# Covering a proline-rich patch: a minibinder against an Arthrobacter sigma factor

The surface this binder covers is mostly loop, with a strand at one edge. At its center lie Leu78, Asp79 and Pro80, a short stretch that offers a greasy side chain, a negative charge and a rigid ring in a row. Beside it runs a second loop, Asn55 to Gly58, and beyond that are Thr102, Val104 and Asn105. The patch is largely nonpolar, with a few polar or charged points.

The target is annotated as a sigma factor from an unclassified Arthrobacter, and the chain used may be a single domain of it.

Target sequence: MRTPAPTPTPTANRGKISGTASRTDTGADPTTATLETVFTLSRGIGNATADFSINAPGTISSGSVTAPSGWSCSAKPLDPSGISCTTNSAQPGELTFRLNVTVVNQGVYTLTYGLSGTGIATSTFRYDF

The binder is a 63-residue minibinder that meets the patch with two helices and the loop between them.

Starting binder sequence: SPEERRRARRRFRALFAIYARLFRRFQAAPALSRRAIRLLRRLFRVRRRMEYFKERYGFDFDD

Computed backbone of the complex, before any changes:
């Protein structure tokens, strides 16, 4: 069987993603949190999607998400805390998303946030708040 | 057993139907109202039950 070798070593030339998150509100109101997530890209990517969700009864309003220029955010279908943000292209550097979260019970919750797109492997991160 | 899997799929689909109805009611309720919060709690309870079936049988949402 002779075919061109279309199978490159899969990891060496993909764009790198790192992700960090922090809480930027004072915590005075136990039902709300303001979270900031930062993805760092080593190179440009196309058709990018950033996803956000929490593991407890709560909401993230798509209207309250601050995203980089050129990104559009919307609620994920049938998911009260799920937010999907998309863009046709993203330049290398930092991508910062700010989220306003409302939870119905006091407790420790986990934000799951991740990035996918053309030219990168999908990366998912967790942040307890 | 094949019969057990079929019963589980029917239950999963029934849970999804309940979830979808609750979600629509949640969307129609005033934001952060007492009703919206009650519906949100019910949504997550049903979702947790659906996750059991997804993990055990590999079912996915039926769009």
């Amino acid at each position: 069987m002779r075919t061109p070798a279309p199978t490159p070593t899969p990891t060496a030339n993909r764009g790198k993603i790192s992700g960090t998150a922090s809480r930027t509100d004072t915590g005075a109101d136990p039902t709300t949190a303001t979270l900031e997530t930062v993805f760092t890209l080593s190179r440009g990517i196309g058709n990018a999607t950033a996803d956000f969700s929490i593991n407890a009864p709560g909401t993230i309003s798509s209207g309250s998400v601050t995203a980089p220029s050129g990104w559009s955010c919307s609620a994920k279908p049938l998911d009260p805390s799920g937010i999907s943000c998309t863009t046709n292209s993203a330049q290398p550097g930092e991508l910062t998303f700010r989220l306003n979260v409302t939870v119905v019970n006091q407790g420790v919750y986990t934000l799951t946030y991740g990035l996918s797109g053309t030219g990168i492997a999908t990366s998912t991160f967790r942040y307890d708040f | 057993s094949p019969e057990e899997r079929r019963r589980a799929r029917r239950r999963f689909r029934a849970l999804f139907a309940i979830y979808a109805r609750l979600f629509r009611r949640f969307q129609a309720a005033p934001a952060l109202s007492r009703r919206a919060i009650r519906l949100l709690r019910r949504l997550f309870r049903v979702r947790r039950r659906m996750e059991y079936f997804k993990e055990r049988y590999g079912f996915d949402f039926d769009d």

This sequence is the first baseline. Every structure and every binding change described here is a computer prediction, and none has been checked by experiment.

## Tyrosine in place of Phe23, alanine in place of Phe44

Does putting tyrosine in place of Phe23 and alanine in place of Phe44 make this a weaker binder of the target?

Prediction: yes, a weaker binder, so the baseline stands. In the baseline, Phe23 on the first helix rests on the target's Leu78, Asp79 and Pro80, while Phe44 on the second covers Asn55, Ala56, Pro57 and Pro80. The mutant yields no docked arrangement reliable enough to read. Alanine gives up most of the nonpolar surface at 44, which may contribute, but the two substitutions can't be separated.

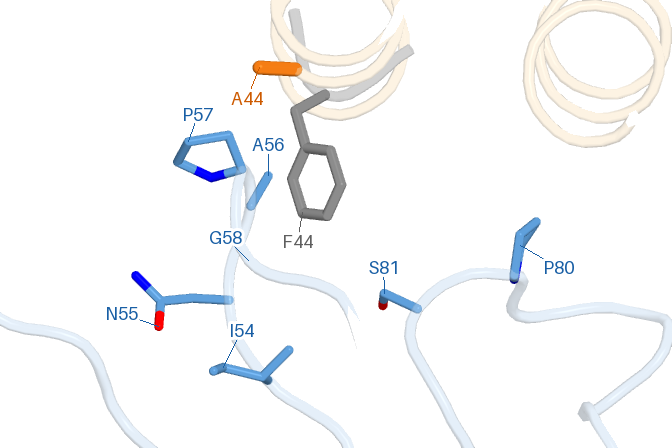
Alanine in place of Phe44, with the old side chain in gray, the new one in orange and target residues including Ala56, Pro57 and Pro80 in blue. Here and below, any dashes link polar atoms that lie close in one sampled model; the description keeps to bonds found in a majority of the models.

## Leucine in place of Phe23, tryptophan in place of Leu40

Could leucine in place of Phe23, together with tryptophan in place of Leu40, cost the binder some of its grip?

Prediction: yes, the grip loosens, and the baseline is kept. Leu40, on the second helix, sits against the target's Pro57, Gly58 and Pro80. The mutant's placement on the target is too uncertain to show what replaces those contacts. Tryptophan is much larger than leucine, so crowding at 40 is a reasonable inference, though the loss of the ring at 23 could matter as well.

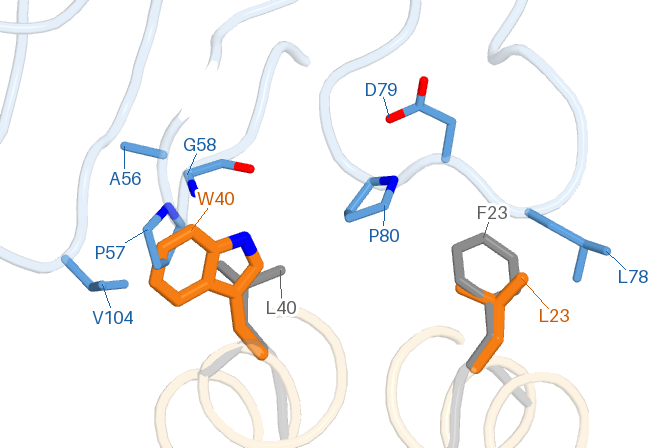
Tryptophan in place of Leu40 and leucine in place of Phe23, laid onto the earlier design's pose, near target residues Pro57, Leu78 and Pro80.

## Histidine in place of Phe23, aspartate in place of Leu40

Would one anticipate that histidine in place of Phe23 and aspartate in place of Leu40 bind the target less well than the baseline?

Prediction: yes, weaker binding is anticipated, and neither substitution is carried forward. Both positions face nonpolar parts of the target, Phe23 against Leu78 and Pro80, Leu40 against Pro57 and Pro80. No dependable interface emerges for the mutant. The likeliest reason is polarity: aspartate brings a charge, and histidine a more polar ring, to places where greasy side chains had been.

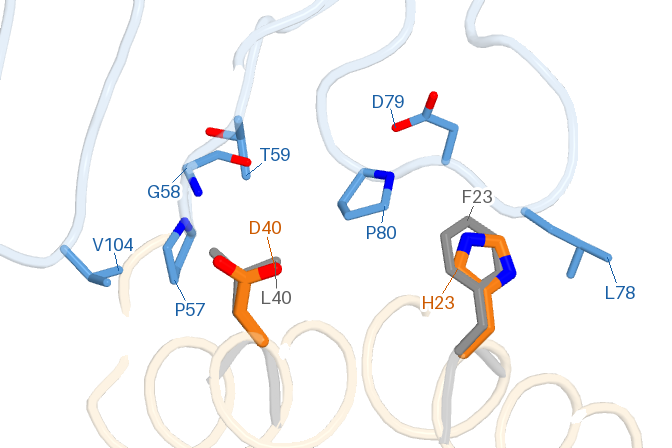
Histidine in place of Phe23 and aspartate in place of Leu40, laid onto the earlier design's pose, near target residues Pro57, Leu78 and Pro80.

## Valine in place of Leu32, leucine in place of Arg47

Is the binder weakened by valine in place of Leu32 and leucine in place of Arg47?

Prediction: yes, it binds more weakly, and the baseline doesn't change. Leu32, in the loop between the helices, touches the target's Thr102. Arg47, on the second helix, forms a salt bridge with the target's Asp79. How the mutant would sit is unresolved, but leucine has no charge and cannot form that salt bridge, a probable part of the loss.

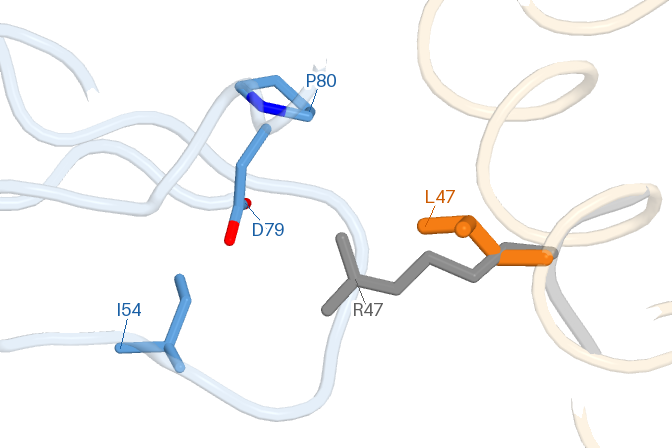
Leucine in place of Arg47, laid onto the earlier design's pose, near target residues Ile54, Asp79 and Pro80.

## Arginine in place of Ile37, asparagine in place of Phe44, glutamine in place of Arg47

Could this trio, arginine for Ile37, asparagine for Phe44 and glutamine for Arg47, loosen the binder's hold?

Prediction: yes, the hold loosens, and the baseline remains. Ile37, on the second helix, packs against the target's Val104; Phe44 covers the Asn55 to Pro57 loop; Arg47 pairs with Asp79. The model gives no trustworthy contacts for the new side chains. The trio swaps two nonpolar side chains for polar ones and removes a useful charge, and any of these changes could be to blame.

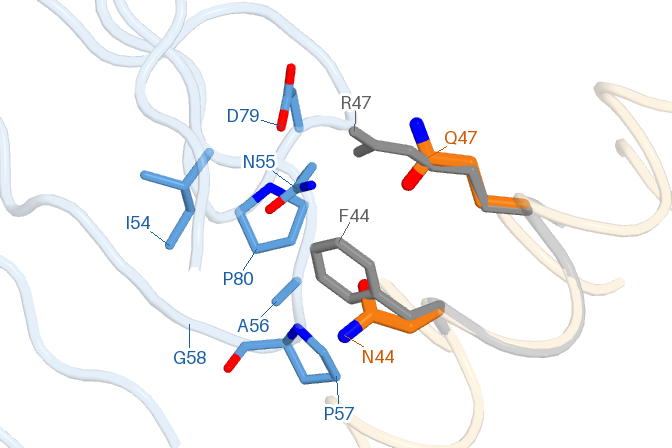
Asparagine in place of Phe44 and glutamine in place of Arg47, laid onto the earlier design's pose, near target residues Ala56, Pro57, Asp79 and Pro80.

## Tyrosine in place of Ala20, isoleucine in place of Leu40

Should tyrosine in place of Ala20 and isoleucine in place of Leu40 bind less well than the baseline?

Prediction: yes, weaker binding is expected, so the baseline stays put. Ala20, on the first helix, only grazes the target's Leu78, whereas Leu40 is firmly seated on Pro57, Gly58 and Pro80. The mutant's interface can't be read with confidence. Isoleucine is as greasy as leucine but differently branched, so shape may matter at 40; equally, the bulk of tyrosine at 20 may be the problem.

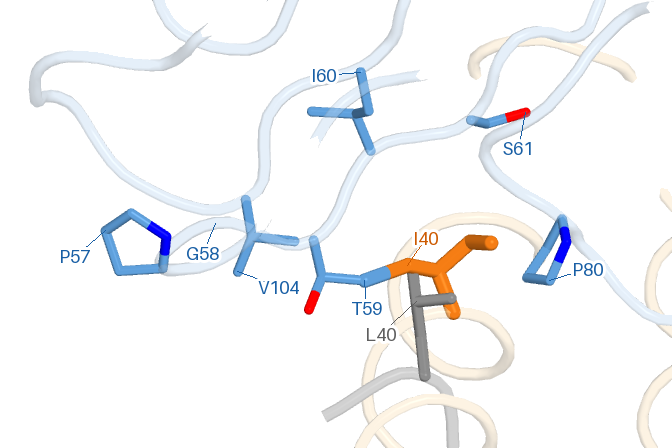
Isoleucine in place of Leu40, near target residues Pro57, Gly58 and Pro80.

## Tyrosine in place of Phe26, threonine in place of Ile37, valine in place of Phe44

Do tyrosine in place of Phe26, threonine in place of Ile37 and valine in place of Phe44 make a weaker binder?

Prediction: yes, weaker, with nothing carried forward. Phe26, near the end of the first helix, lies on the target's Pro80. Ile37 meets Val104, and Phe44 covers Asn55, Ala56, Pro57 and Pro80. The mutant lacks a believable docked position. Threonine and valine both offer less nonpolar surface than the residues they replace, a plausible cost, but three simultaneous substitutions leave the cause open.

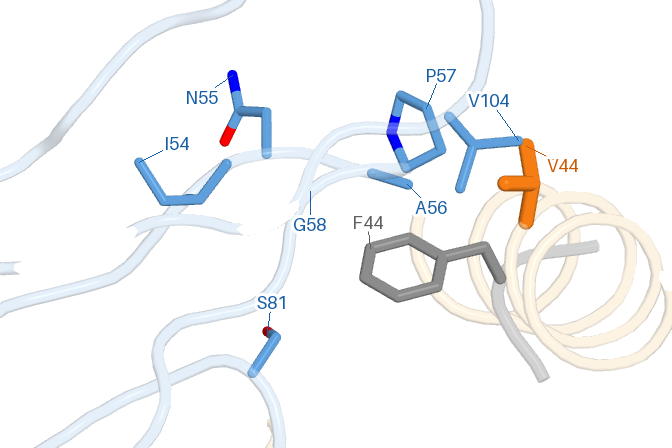
Valine in place of Phe44, near target residues Asn55, Ala56 and Pro57.

## Isoleucine in place of Tyr19, tryptophan in place of Phe44

Might isoleucine in place of Tyr19 and tryptophan in place of Phe44 cost the binder some grip?

Prediction: yes, some grip is lost, and the baseline holds. Tyr19, on the first helix, packs on the target's Leu78, and its side chain hydrogen-bonds to that residue's backbone. Isoleucine cannot make such a bond. Tryptophan keeps an aromatic group at 44 but is bulkier. Since the mutant's contacts are not reliably predicted, which change does the harm remains unknown.

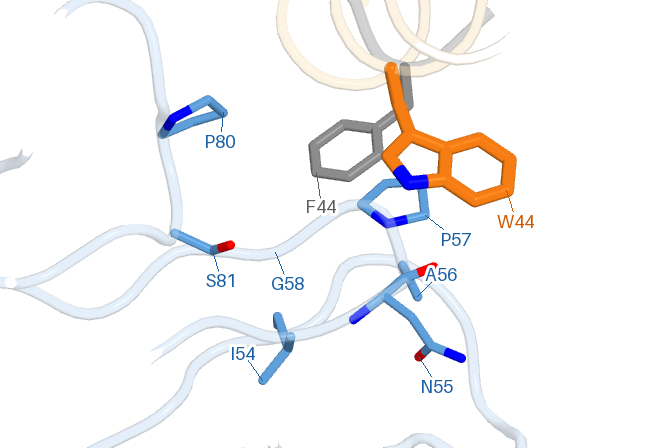
Tryptophan in place of Phe44, laid onto the earlier design's pose, near target residues Ala56, Pro57 and Pro80.

## Tryptophan in place of Phe16, asparagine in place of Ala20, lysine in place of Arg47

Would tryptophan at Phe16, asparagine at Ala20 and lysine at Arg47 be expected to bind less well than the baseline?

Prediction: yes, weaker binding is expected, and all three substitutions are dropped. Phe16, on the first helix, packs on the target's Leu78, close to where Ala20 brushes past. Arg47 holds Asp79. Lysine keeps the positive charge, so a lost charge cannot explain this result. With no firm pose for the mutant, the contacts offer no better answer.

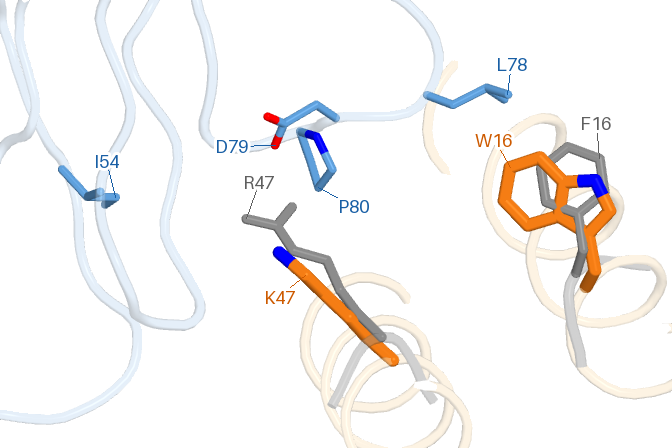
Lysine in place of Arg47 and tryptophan in place of Phe16, near target residues Leu78, Asp79 and Pro80.

## Methionine in place of Leu32, serine in place of Arg47

Does the binder become weaker with methionine in place of Leu32 and serine in place of Arg47?

Prediction: yes, weaker, and the baseline is untouched. Methionine is still nonpolar, so the loop's contact with the target's Thr102 could in principle survive. Serine is short and uncharged, and it cannot form a salt bridge with Asp79. That makes position 47 the likelier source of the loss, though the mutant's uncertain placement keeps this an inference.

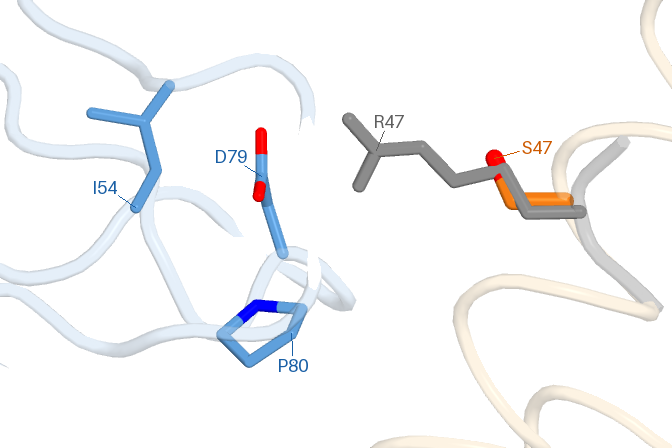
Serine in place of Arg47, laid onto the earlier design's pose, near target residues Ile54, Asp79 and Pro80.

## Tryptophan in place of Arg41, tyrosine in place of Phe44

Could tryptophan in place of Arg41 and tyrosine in place of Phe44 slacken the grip on the target?

Prediction: yes, the grip slackens, and the baseline is retained. Arg41, on the second helix, hydrogen-bonds to the target's Asn105, while Phe44 lies over the neighboring Asn55 to Pro57 loop. Tyrosine adds a polar hydroxyl to a largely nonpolar contact, and tryptophan puts a large ring where a charged chain had been. The model doesn't settle on a pose, so neither can be singled out.

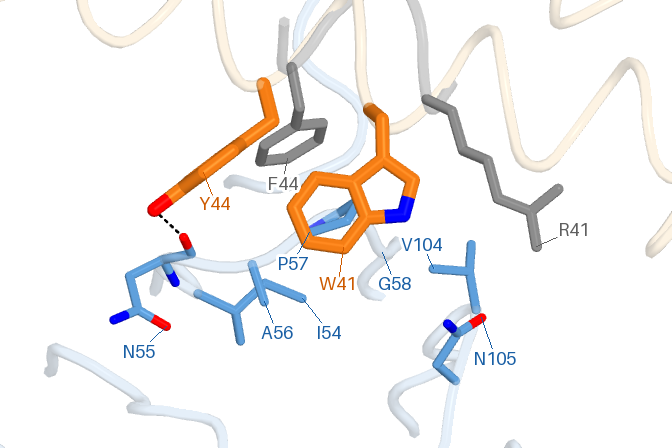
Tyrosine in place of Phe44 and tryptophan in place of Arg41, near target residues Ala56, Pro57, Val104 and Asn105.

## Leucine in place of Tyr19, tyrosine in place of Phe23

Would one anticipate weaker binding than the baseline from leucine in place of Tyr19 and tyrosine in place of Phe23?

Prediction: no; better binding is anticipated, and this mutant becomes the baseline. Leu19 still packs on the target's Leu78 but gives up the hydrogen bond to its backbone. Tyr23 stays on Leu78 and Pro80 and leaves Asp79. Around them, Leu40 reaches Thr59, Leu43 reaches Pro80 and Arg47 now packs on Asp79, while Phe44 leaves Pro80. Two nonpolar-compatible side chains on a greasy patch fit the result, though the pair shares the credit.

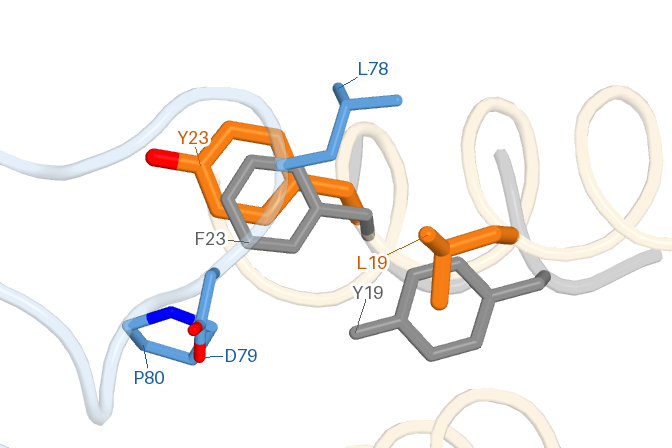
Tyrosine in place of Phe23 and leucine in place of Tyr19, near target residues Leu78, Asp79 and Pro80.

## Tyrosine in place of Phe26, methionine in place of Leu43

Is the new baseline made weaker by tyrosine in place of Phe26 and methionine in place of Leu43?

Prediction: not weaker; stronger, in fact, and both substitutions are carried forward. Tyr26 and Met43, on the first and second helices, each keep the contact with the target's Pro80 that their predecessors had. Tyrosine retains an aromatic ring and methionine a nonpolar chain, which suits a proline. The contact list looks the same before and after, so it doesn't explain the gain.

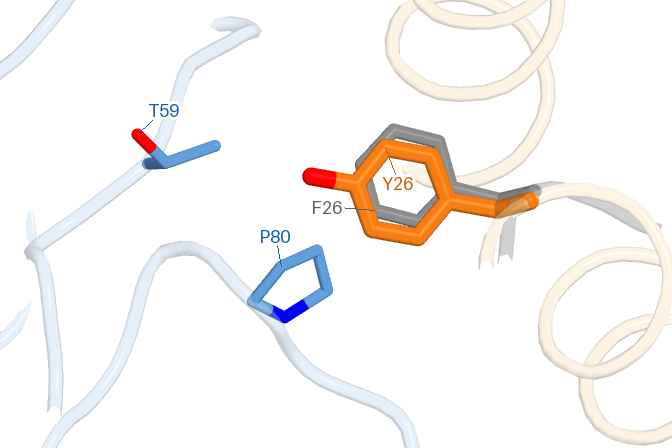
Tyrosine in place of Phe26, near target residues Thr59 and Pro80.

## Tryptophan in place of Ala20, valine in place of Phe44

Could tryptophan in place of Ala20 and valine in place of Phe44 cost the binder some of its grip?

Prediction: yes, the grip loosens, and the baseline is unchanged. Trp20 now packs properly on the target's Leu78, but Val44 only skims Ala56, where Phe44 had covered Asn55, Ala56 and Pro57. Leu40 picks up Ala56 and Pro57. Arg41 loses Pro57 and its hydrogen bond to Asn105, and Arg47 trades a hydrogen bond to Ser81 for one to the Leu78 backbone. With gains and losses this mixed, the contacts don't single out a cause.

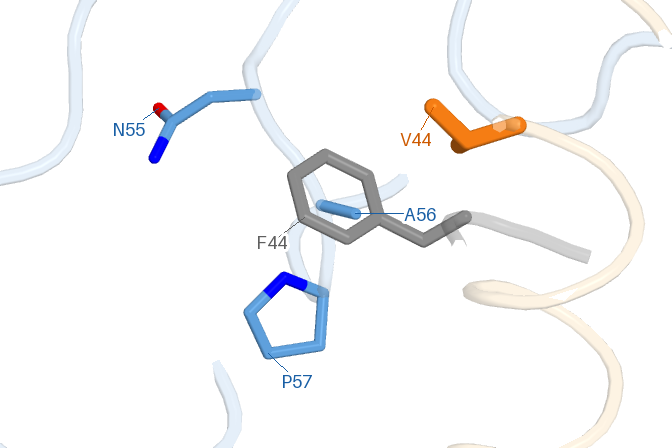
Valine in place of Phe44, near target residues Asn55, Ala56 and Pro57.

## Glutamate in place of Ala20, tyrosine in place of Arg41, alanine in place of Phe44

Would glutamate at Ala20, tyrosine at Arg41 and alanine at Phe44 be expected to bind less well than the baseline?

Prediction: no; far better binding is expected, and all three become part of the baseline. Tyr41 packs on the target's Ala56 and Pro57, giving up Arg41's contact with Val104 and hydrogen bond to Asn105. Ala44 merely grazes Ala56, while Ile37 and Leu40 both gain Pro57. An aromatic ring at 41 may suit this nonpolar loop and make up for the lost phenylalanine. Glu20 still hardly meets Leu78, so its share is unclear.

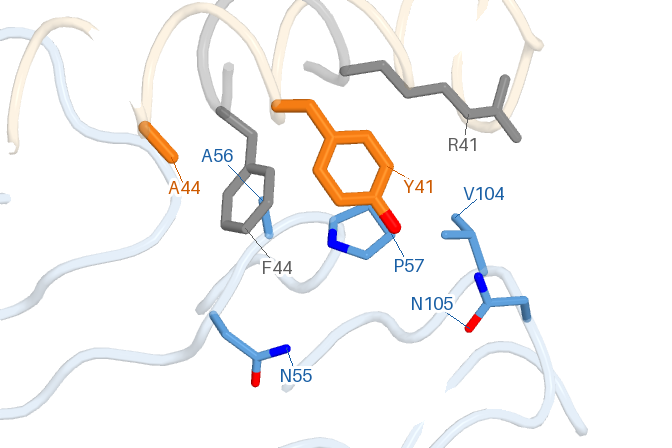
Tyrosine in place of Arg41 and alanine in place of Phe44, near target residues Ala56, Pro57, Val104 and Asn105.

## Arginine in place of Tyr23, phenylalanine in place of Leu32

Do arginine in place of Tyr23 and phenylalanine in place of Leu32 make this a weaker binder?

Prediction: yes, a far weaker one, and the baseline stays. Arg23 keeps the target's Leu78 but loses Pro80. In the current baseline Leu32 touches Thr31 and Val104; Phe32 keeps Thr31 and exchanges Val104 for Thr102. The whole binder also shifts on the target. A charged chain in place of an aromatic ring beside Pro80 is a plausible cause, but the larger loop residue may share it.

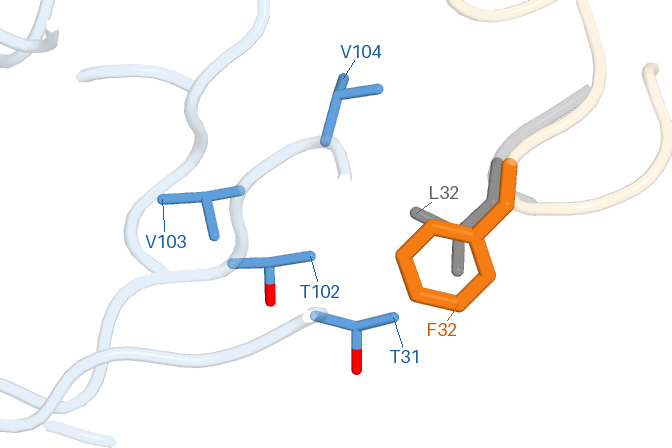
Phenylalanine in place of Leu32, near target residues Thr31, Thr102 and Val104.

## Glutamate in place of Tyr41, asparagine in place of Arg47, tryptophan in place of Phe61

Could glutamate in place of Tyr41, asparagine in place of Arg47 and tryptophan in place of Phe61 weaken the hold on the target?

Prediction: yes, the hold becomes far weaker, and none of the three is kept. Glu41 scarcely meets the target's Ala56 and Pro57, which Tyr41 had packed against. Asn47 loses the salt bridge with Asp79 and just brushes it and Leu78. Trp61, in the tail beyond the helices, keeps Phe61's contact with Pro77. The losses at 41 and 47 are the likelier causes, though they arrive together.

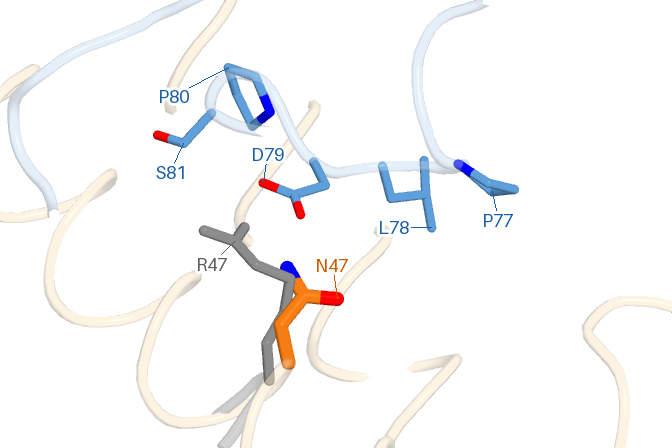
Asparagine in place of Arg47, near target residues Leu78, Asp79 and Ser81.

## Tyrosine in place of Phe16, phenylalanine in place of Tyr26

Would one anticipate tyrosine in place of Phe16 and phenylalanine in place of Tyr26 to bind less well than the baseline?

Prediction: no, comparable binding is anticipated, so the baseline stays as it is. Tyr16 still packs on the target's Leu78, and Phe26 still packs on Pro80. Both swaps exchange one aromatic ring for another, differing by a hydroxyl, which probably explains why so little changes.

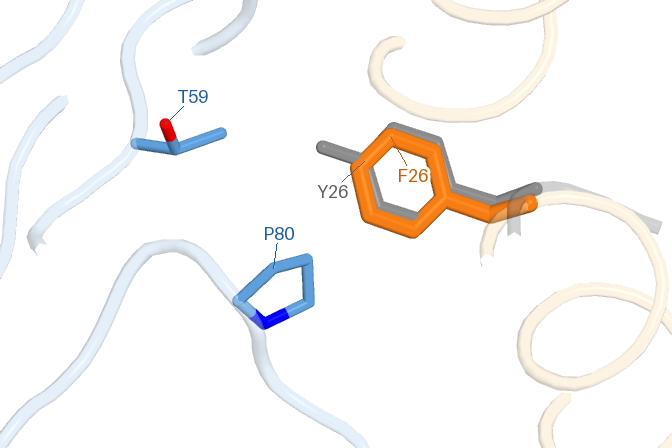
Phenylalanine in place of Tyr26, near target residues Thr59 and Pro80.

## The best design

The overall best is the mutant that brought in Glu20, Tyr41 and Ala44, on top of Leu19, Tyr23, Tyr26 and Met43 from earlier rounds. It is predicted to bind far better than the starting design, with a confidently modelled interface.

Final binder sequence: SPEERRRARRRFRALFAILERLYRRYQAAPALSRRAIRLLYRMARVRRRMEYFKERYGFDFDD

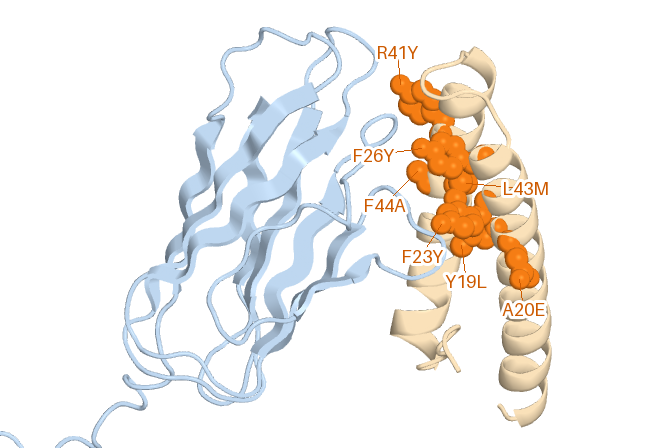
The whole final complex, with the target in pale blue, the binder in pale orange and the side chains that differ from the start as orange spheres.

## What this target wants from a binder

The predictions favor a nonpolar, partly aromatic face on the first helix. Positions 16, 19, 23 and 26 cover the target's Leu78 and Pro80. Phenylalanine and tyrosine look interchangeable at 16 and 26, leucine serves at 19, and tyrosine serves at 23, where leucine, histidine and arginine appear only in weaker mutants.

On the second helix, leucine at 40 is the safest choice against Pro57, Thr59 and Pro80: tryptophan, isoleucine and aspartate all sit in losing combinations. Isoleucine at 37 and methionine at 43 add nonpolar contact. Tyrosine at 41 suits Ala56 and Pro57, and with it in place a small alanine at 44 is acceptable. That pairing came as part of a trio, so its parts remain unproven alone.

Arginine at 47 is the one charge worth guarding, because it answers the target's Asp79. Leucine, glutamine, lysine, serine and asparagine there all belong to weaker mutants, although each had company. In the connecting loop, leucine at 32 is worth keeping, and in the tail Phe61 rests on Pro77.

What the predictions advise against is charge facing the nonpolar loops, as with aspartate at 40 or glutamate at 41, and giving up Arg47. Glutamate at 20 is no contradiction, since that position hardly touches the target.